How does a small protein grip a surface where acidic side chains and loops surround a few greasy patches? Burying a carboxylate costs it its water, so a binder must offer hydrogen bonds or opposite charge in return while fitting the nonpolar groups next door. Here the target is a DNA ligase and the binder is a nanobody. All structures and outcomes are computed, not measured.

Target: MAKHDLREYRDKRRSSNTSEPMGDASASEPSGDASTTGKRGKAEEPVFVIQRHEATNLHFDFRLEIDGVLVSWAVPKGPSLDPSTKRLAHRTEDHPLDYADFEGRIGEGYGAGTVIVWDTGTFANATEIDGDSVSASQGLDDGHLVVDLHGEKLSGAFALTQTKLNGDPANWLLVKVDDSGADRRRKPTSTQNESVLSGRGNDDI

Starting nanobody: QVQLVESGGGLVQPGRSLRLSCAASGYTIRYSNLAWYRQAPGKQRELVASILGGRRINYADSVKGRFTISRDNGKNTVYLQMNSLKPEDTAVYYCNVGSGQYWGQGTQVTVSS

A model of the two together, with the target as the first chain:
Amino acid sequence: MAKHDLREYRDKRRSSNTSEPMGDASASEPSGDASTTGKRGKAEEPVFVIQRHEATNLHFDFRLEIDGVLVSWAVPKGPSLDPSTKRLAHRTEDHPLDYADFEGRIGEGYGAGTVIVWDTGTFANATEIDGDSVSASQGLDDGHLVVDLHGEKLSGAFALTQTKLNGDPANWLLVKVDDSGADRRRKPTSTQNESVLSGRGNDDI
Amino acid sequence: QVQLVESGGGLVQPGRSLRLSCAASGYTIRYSNLAWYRQAPGKQRELVASILGGRRINYADSVKGRFTISRDNGKNTVYLQMNSLKPEDTAVYYCNVGSGQYWGQGTQVTVSS
Repeated sequence: MAKHDLREYRDKRRSSNTSEPMGDASASEPSGDASTTGKRGKAEEPVFVIQRHEATNLHFDFRLEIDGVLVSWAVPKGPSLDPSTKRLAHRTEDHPLDYADFEGRIGEGYGAGTVIVWDTGTFANATEIDGDSVSASQGLDDGHLVVDLHGEKLSGAFALTQTKLNGDPANWLLVKVDDSGADRRRKPTSTQNESVLSGRGNDDI
Repeated sequence: QVQLVESGGGLVQPGRSLRLSCAASGYTIRYSNLAWYRQAPGKQRELVASILGGRRINYADSVKGRFTISRDNGKNTVYLQMNSLKPEDTAVYYCNVGSGQYWGQGTQVTVSS
């Protein structure tokens, strides 16, 4: 019944030269529980991370914690605050949760380059399909997600929608919802390129 | 520059408590993977407690129910509350942030009568 596993992540990184977390199975355990009827264990809000990856081609990795892993999209131009802009988002392999704060150089092989945490925080699922609220996991399966980001650089809702272009299920679009977090003029992917964790840019890694 | 400074270690009698602190500078812990490790003489360093993805808390079986990891984002500080200490808890304790990227210099905890 596992919907997500890290086999593809590990297979692509089988080389011994990566500095990336390998995501031991115990580190990918599901989020903590929310109890019903007024009881809460250690409630855990899901995280998002957007990593700026300077490789042969610059891109941003947009990642959401869903079902105990980081469901991931490569977004070559990064997120836009302009609701009229549609950004290509190519779904990639799921990543382990401990990848969410990874910064560093990937020296050779898959993904070589430098990585910083460009933005991070928590999110609330705001996905509706045909007027009904659905879980982020169900939205992912159905090809449509809306997530309300609470980040250091980004706030407000973003929609991820599968395009089915060329029959490729990995092709999605990332679009800013027109809410108080929208801004048609600011381009933070061009003007705010330091890590929210360390203050470093990719050239400082 | 990232610095992690552990404090709160010392010599205590079995059954007593200690609280370790790890103050971070140059690095924001609010969203980071955080951990405490320990290393006893002649042994490999072992995970004691962690907060992963900013939310998932794990403990080594040997400390469950006695130790509590926590953080104060306003002070940019990670804590380890250690209750009901045993001689087997004697070790140098290390703070770790960024999934192995940054380590403190360690603080000695000695549990002995």

Numbering is sequential along each chain, with no antibody scheme. Each trial makes swaps in the template, the best design so far.

Does p.Asn33Arg/p.Arg55His/p.Ser99Tyr improve or worsen predicted binding? It worsens it. In the template, binder Asn33 and Ser99 hydrogen-bond to target Asp98 and Asp101, while binder Arg55 forms a salt bridge with target Glu65. The variant cannot be placed reliably, so its contacts are unknown, though a shorter, mostly neutral histidine seems a poor substitute in that bridge.

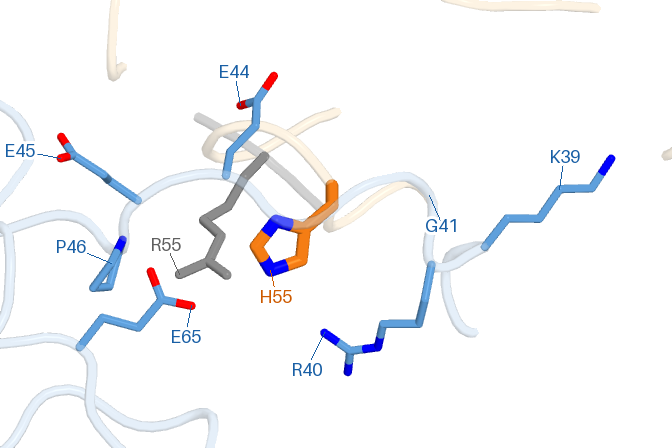
The p.Arg55His swap near target Glu44, Glu45 and Glu65, with the old side chain gray, the new one orange and target residues blue. These views use one predicted model apiece and draw its polar contacts as dashes; the text follows the consensus of the predictions, so the two can differ.

Is p.Thr28Phe/p.Tyr31Gln predicted to strengthen or weaken binding? To weaken it. Binder Thr28 rests against target Leu197, and binder Tyr31 covers target Thr120, Gly121 and Leu197 while hydrogen-bonding to Glu152. Again the variant's position is uncertain. Losing the broad ring may matter, but either swap could be responsible.

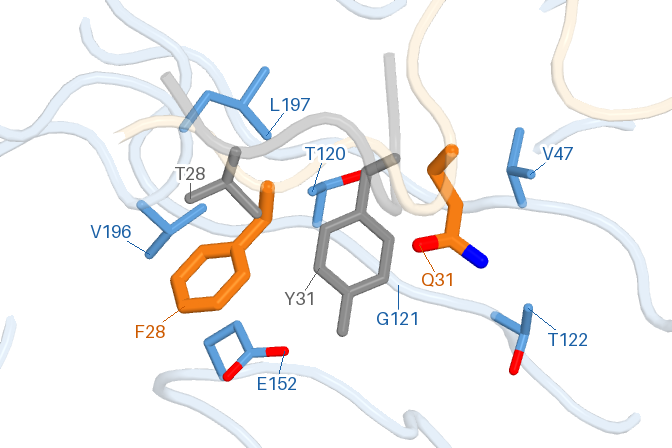
The p.Thr28Phe/p.Tyr31Gln swaps near target Thr120, Glu152 and Leu197.

Should p.Thr28Arg/p.Gly53Val be considered a downgrade? No, it is a predicted upgrade and becomes the template. Binder Arg28 keeps the backbone bond to target Leu197, adding a salt bridge to Glu152 and a hydrogen bond to the Val196 backbone. Binder Val53 nestles against target Val47 and Ala100, where glycine offered almost nothing. As the nanobody shifts, its Ser32 also bonds to target Asp101. Both charge pairing and nonpolar burial plausibly contribute.

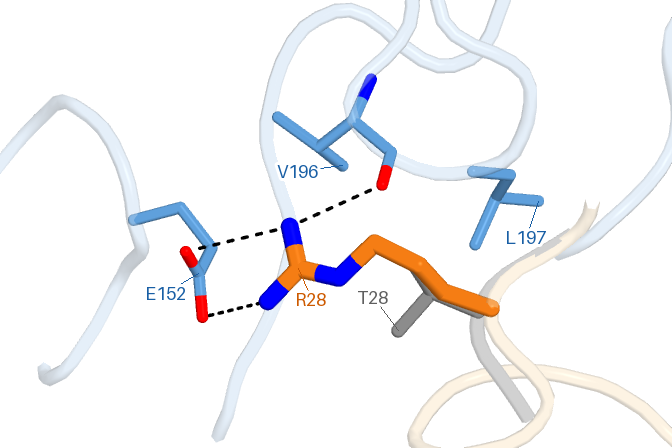
The p.Thr28Arg swap with target Glu152, Val196 and Leu197.

Does p.Asn33Ser/p.Gly54Ala help or hurt in the prediction? Neither; it looks neutral, and the template stays. Binder Ser33 keeps the backbone bond to target Asp101 but gives up asparagine's other bonds to Asp98 and Asp101. Binder Ala54 only grazes the target. The asparagine side chain may therefore be dispensable.

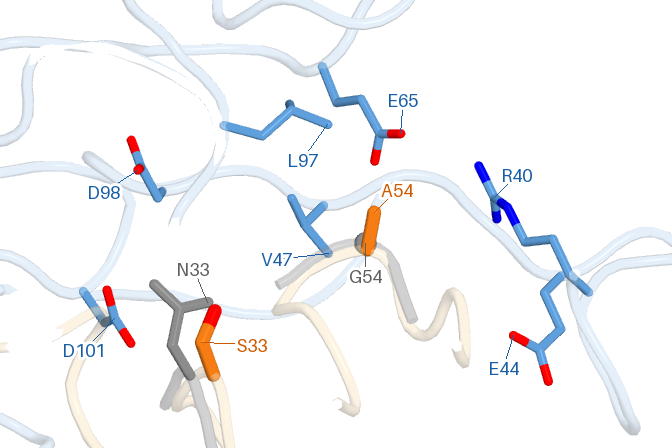
The p.Asn33Ser/p.Gly54Ala swaps near target Val47, Asp98 and Asp101.

Would you expect p.Gly26Lys/p.Asn33Ser/p.Asn58Ser to strengthen or weaken binding? It is predicted to strengthen it, and all three swaps carry forward. Binder Lys26 merely brushes target Ser198, binder Ser58 has no lasting contact, and binder Ser33 behaves as before, so these contacts do not explain the gain. The nanobody does resettle, bringing its Ser99 against target Asp98 and its Gln101 against target Phe102.

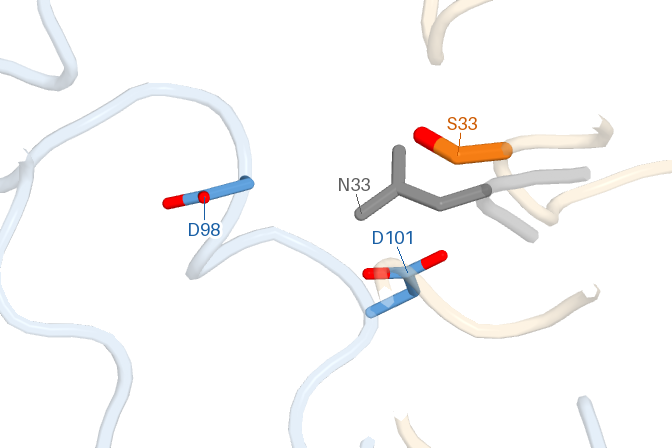
The p.Asn33Ser swap with target Asp98 and Asp101.

Is p.Arg56Tyr/p.Ser99Asn a step down from the template? No, a predicted step up, and it takes over. Binder Arg56 paired with target Glu65 but sat beside the like charge of Arg40. Binder Tyr56 hydrogen-bonds to Glu65 and lies against target Ala27, Pro30 and Leu97, probably suiting this mixed patch without the repulsion. In the shifted pose, binder Leu52 reaches target Leu97 and Asp98. Binder Asn99 retains serine's bond to the target Asp98 backbone but loses the one to Asp101.

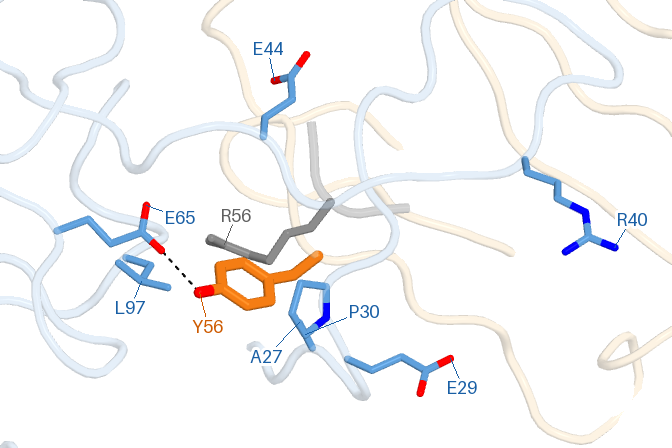
The p.Arg56Tyr swap among target Pro30, Arg40, Glu65 and Leu97.

Can you tell whether p.Arg28Thr/p.Tyr56Arg improves or worsens predicted binding? It worsens it. Binder Thr28 keeps the backbone bond to target Leu197 but cannot form the salt bridge to Glu152. Binder Arg56 only skims target Glu29, abandoning the ring's patch, and binder Leu52 loses its contacts too. The two reversions come together, so their costs cannot be separated.

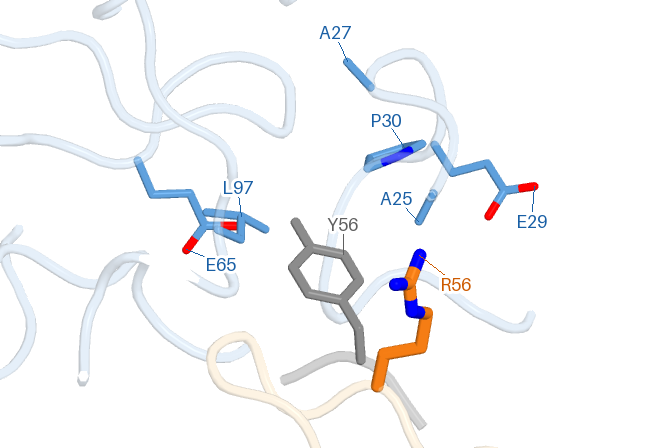
The p.Tyr56Arg swap near target Glu29, Pro30, Glu65 and Leu97.

Is p.Ser33Ala/p.Gly54His/p.Gly98Leu predicted to bind more strongly or more weakly? Much more weakly. Binder Ala33 retains the backbone bond to target Asp101, binder His54 gains contact with target Glu44 and Val47, and binder Leu98 hardly meets Asp101. Binder Ser32 loses its bond to that aspartate, which seems too little to explain so large a drop. Replacing two glycines may strain the loops.

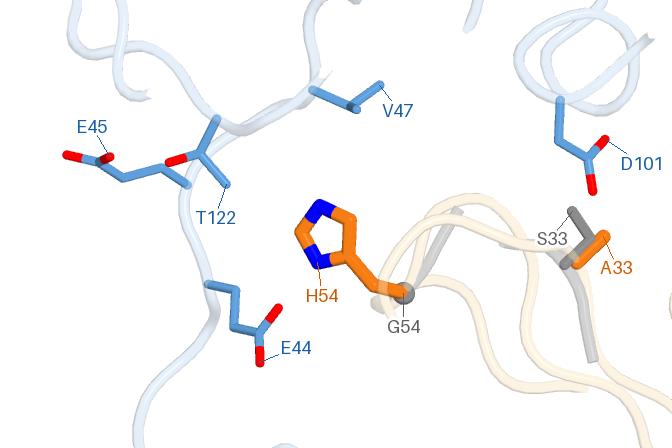
The p.Ser33Ala/p.Gly54His swaps near target Glu44, Val47 and Asp101.

Should p.Tyr27Asp/p.Tyr31Ser/p.Asn99Arg count as a downgrade? Yes, a large predicted one. Binder Asp27 loses the ring's contact with target Leu197 and Ser198. Binder Ser31 bonds to target Thr120 and touches Val47, but no longer covers Gly121 and Glu152. Binder Arg28 also loses its backbone bond to target Leu197. A new salt bridge from binder Arg99 to target Asp101 apparently cannot make up for all this.

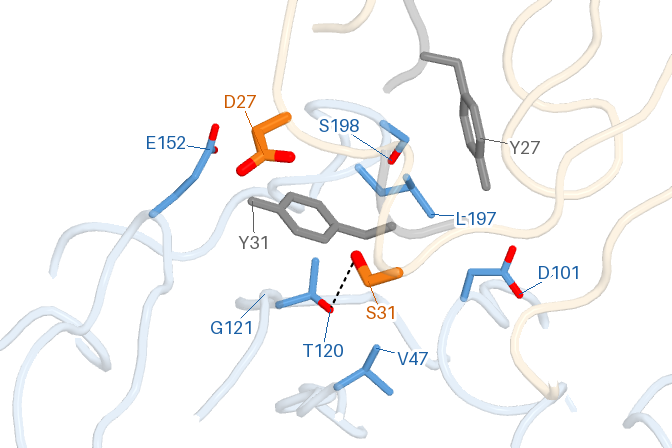
The p.Tyr27Asp/p.Tyr31Ser swaps near target Thr120, Glu152, Leu197 and Ser198.

Does p.Tyr31Phe/p.Tyr56Arg improve or worsen modelled binding? It worsens it. Binder Phe31 preserves the ring's contacts and adds target Leu197. Binder Arg56 touches target Pro30 and Leu97 and bonds to the Ser28 backbone, but loses Glu65, while binder Leu52 again comes away. Position 56 is the likelier cause, though the missing hydroxyl at 31 could contribute.

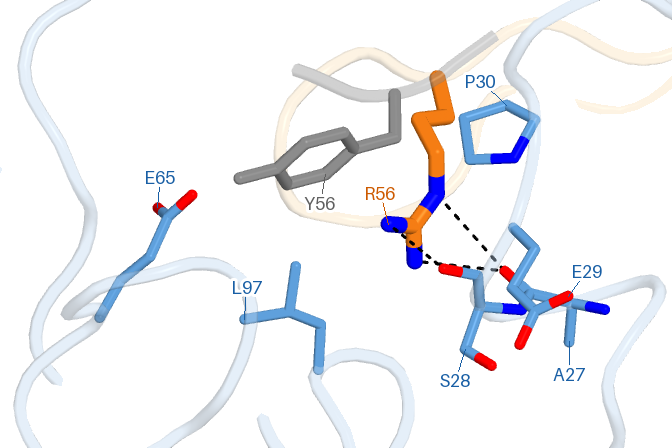
The p.Tyr56Arg swap near target Ser28, Pro30, Glu65 and Leu97.

Will p.Arg28Lys/p.Leu52Phe/p.Arg55Lys strengthen or weaken binding? It is predicted to weaken it. The binder's lysines keep the salt bridges to target Glu152 and Glu65, and its Phe52 meets the same residues as leucine. Yet binder Lys55 loses hydrogen bonds to the backbone of target Ser31 and Glu44, and binder Tyr56 leaves target Leu97. Charge alone seems insufficient; arginine's broad, branched tip may matter, or the larger ring may displace its neighbors.

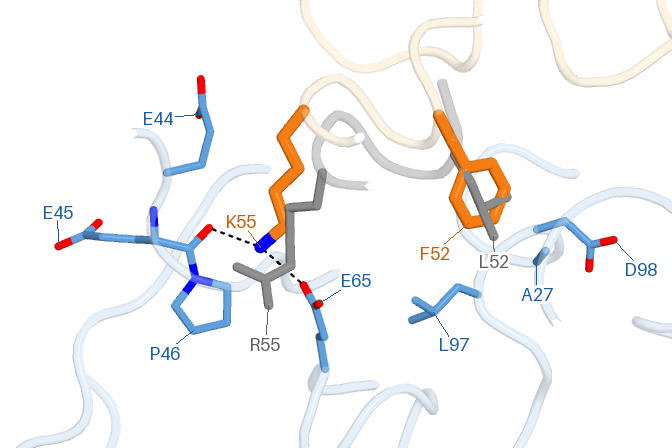
The p.Leu52Phe/p.Arg55Lys swaps near target Glu44, Glu65, Leu97 and Asp98.

Is p.Ile57Leu/p.Tyr102Glu a downgrade? No, it is predicted to be essentially a lateral move, and the template stays. Binder Leu57 loses isoleucine's contact with target Ser31. Binder Glu102 scarcely reaches target Arg200, to which tyrosine hydrogen-bonded, so opposite charges do not guarantee a salt bridge. Gains elsewhere, including a bond from binder Asn99 to target Asp101, may offset these losses.

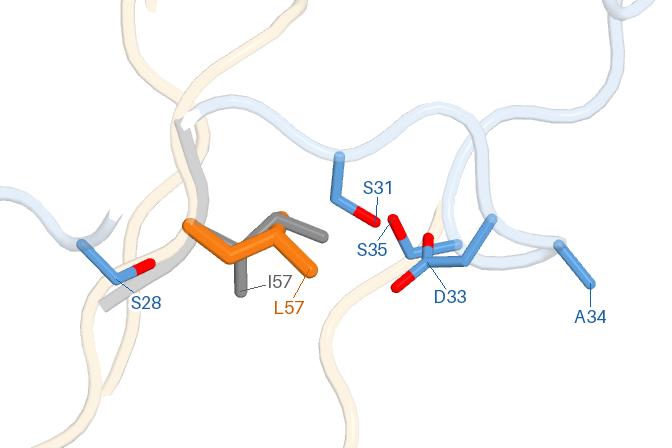
The p.Ile57Leu swap near target Ser28, Ser31 and Asp33.

Does p.Val53Ala/p.Tyr56Arg make predicted binding better or worse? Worse. Binder Ala53 only grazes target Val47 and Leu97, which valine pressed against, and binder Arg56 makes little contact in place of the ring. Binder Arg55 also loosens from target Glu45 and Pro46. Both swaps plausibly leave nonpolar surface less well covered.

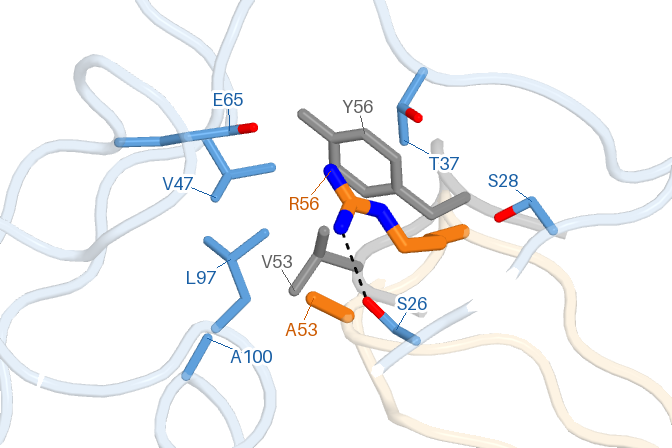
The p.Val53Ala/p.Tyr56Arg swaps near target Val47, Glu65 and Leu97.

Is p.Tyr31Trp/p.Ser33Gly expected to strengthen or weaken binding? To weaken it, in the prediction. Binder Trp31 still covers target Thr120 and Gly121, adds Thr122 and Leu197, and hydrogen-bonds to Glu152. Binder Gly33 keeps the backbone bond to target Asp101. These contacts do not account for the decline; a more flexible loop is one possibility.

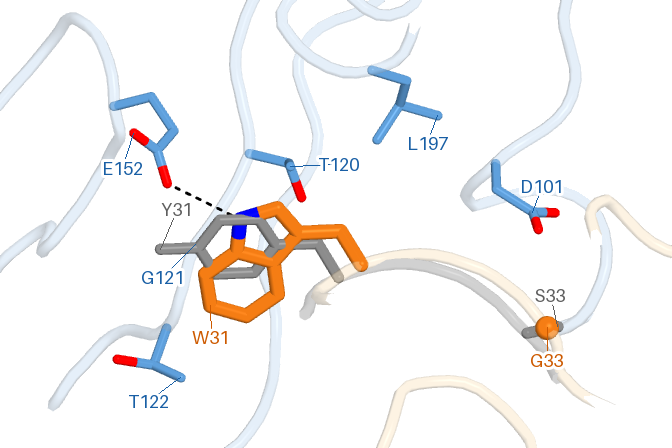
The p.Tyr31Trp/p.Ser33Gly swaps near target Asp101, Thr120, Glu152 and Leu197.

Should p.Leu52Ile/p.Val53Asn/p.Asn99Ser be considered a downgrade? Yes, it is predicted to be one. Binder Ile52 loses leucine's close fit against target Leu97 and Asp98. Binder Asn53 touches target Val47 and bonds to the Leu97 backbone, but puts a polar amide on a greasy patch. Binder Ser99 regains its bond to target Asp101. The new hydrogen bonds seemingly fail to repay the lost nonpolar fit.

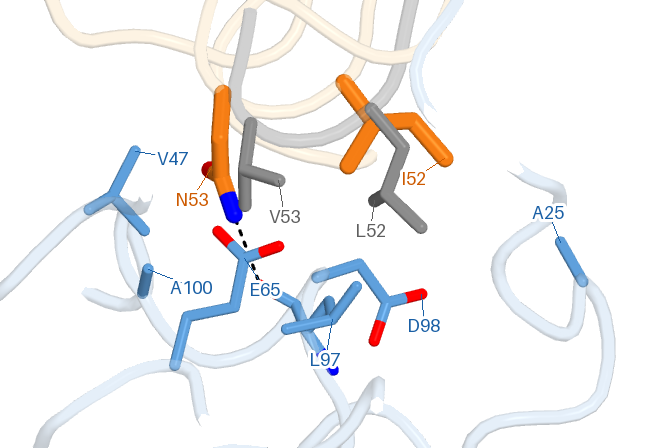
The p.Leu52Ile/p.Val53Asn swaps near target Val47, Leu97 and Asp98.

The best design is thus the template from the sixth trial, carrying p.Gly26Lys/p.Thr28Arg/p.Asn33Ser/p.Gly53Val/p.Arg56Tyr/p.Asn58Ser/p.Ser99Asn. It is predicted to bind far better than the start, with a confidently modelled interface.

Final nanobody: QVQLVESGGGLVQPGRSLRLSCAASKYRIRYSSLAWYRQAPGKQRELVASILVGRYISYADSVKGRFTISRDNGKNTVYLQMNSLKPEDTAVYYCNVGNGQYWGQGTQVTVSS

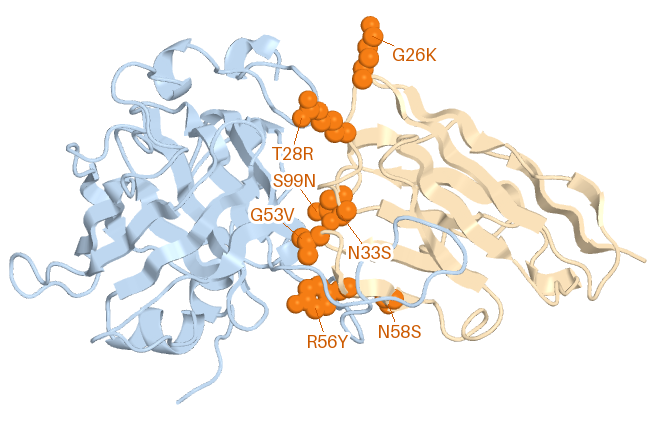
The final complex, with the target pale blue, the binder pale orange and side chains that differ from the start as orange spheres.

What, then, does this target want? Since no swap is tried alone, the lessons are inferences. In the binder's CDR1 loop, the predictions favor tyrosine at 27 against target Leu197 and Ser198, arginine at 28 paired with target Glu152, and tyrosine at 31 over target Thr120 and Gly121. In CDR2, they favor leucine at 52 and valine at 53 on the patch around target Val47 and Leu97, arginine at 55 bonding to target Glu65 and the nearby backbone, and tyrosine at 56 combining nonpolar contact with a bond to Glu65. Small polar residues at binder 32, 33 and 99 supply hydrogen bonds to target Asp101 and Asp98, partly through backbone atoms.

The predictions argue against trading binder rings for small polar groups, shrinking Val53 or making it polar, and adding bulk at binder glycines 54 and 98 together. They also disfavor arginine at binder 56: even on this acidic surface, positive charge seems useful only where the side chain also fits.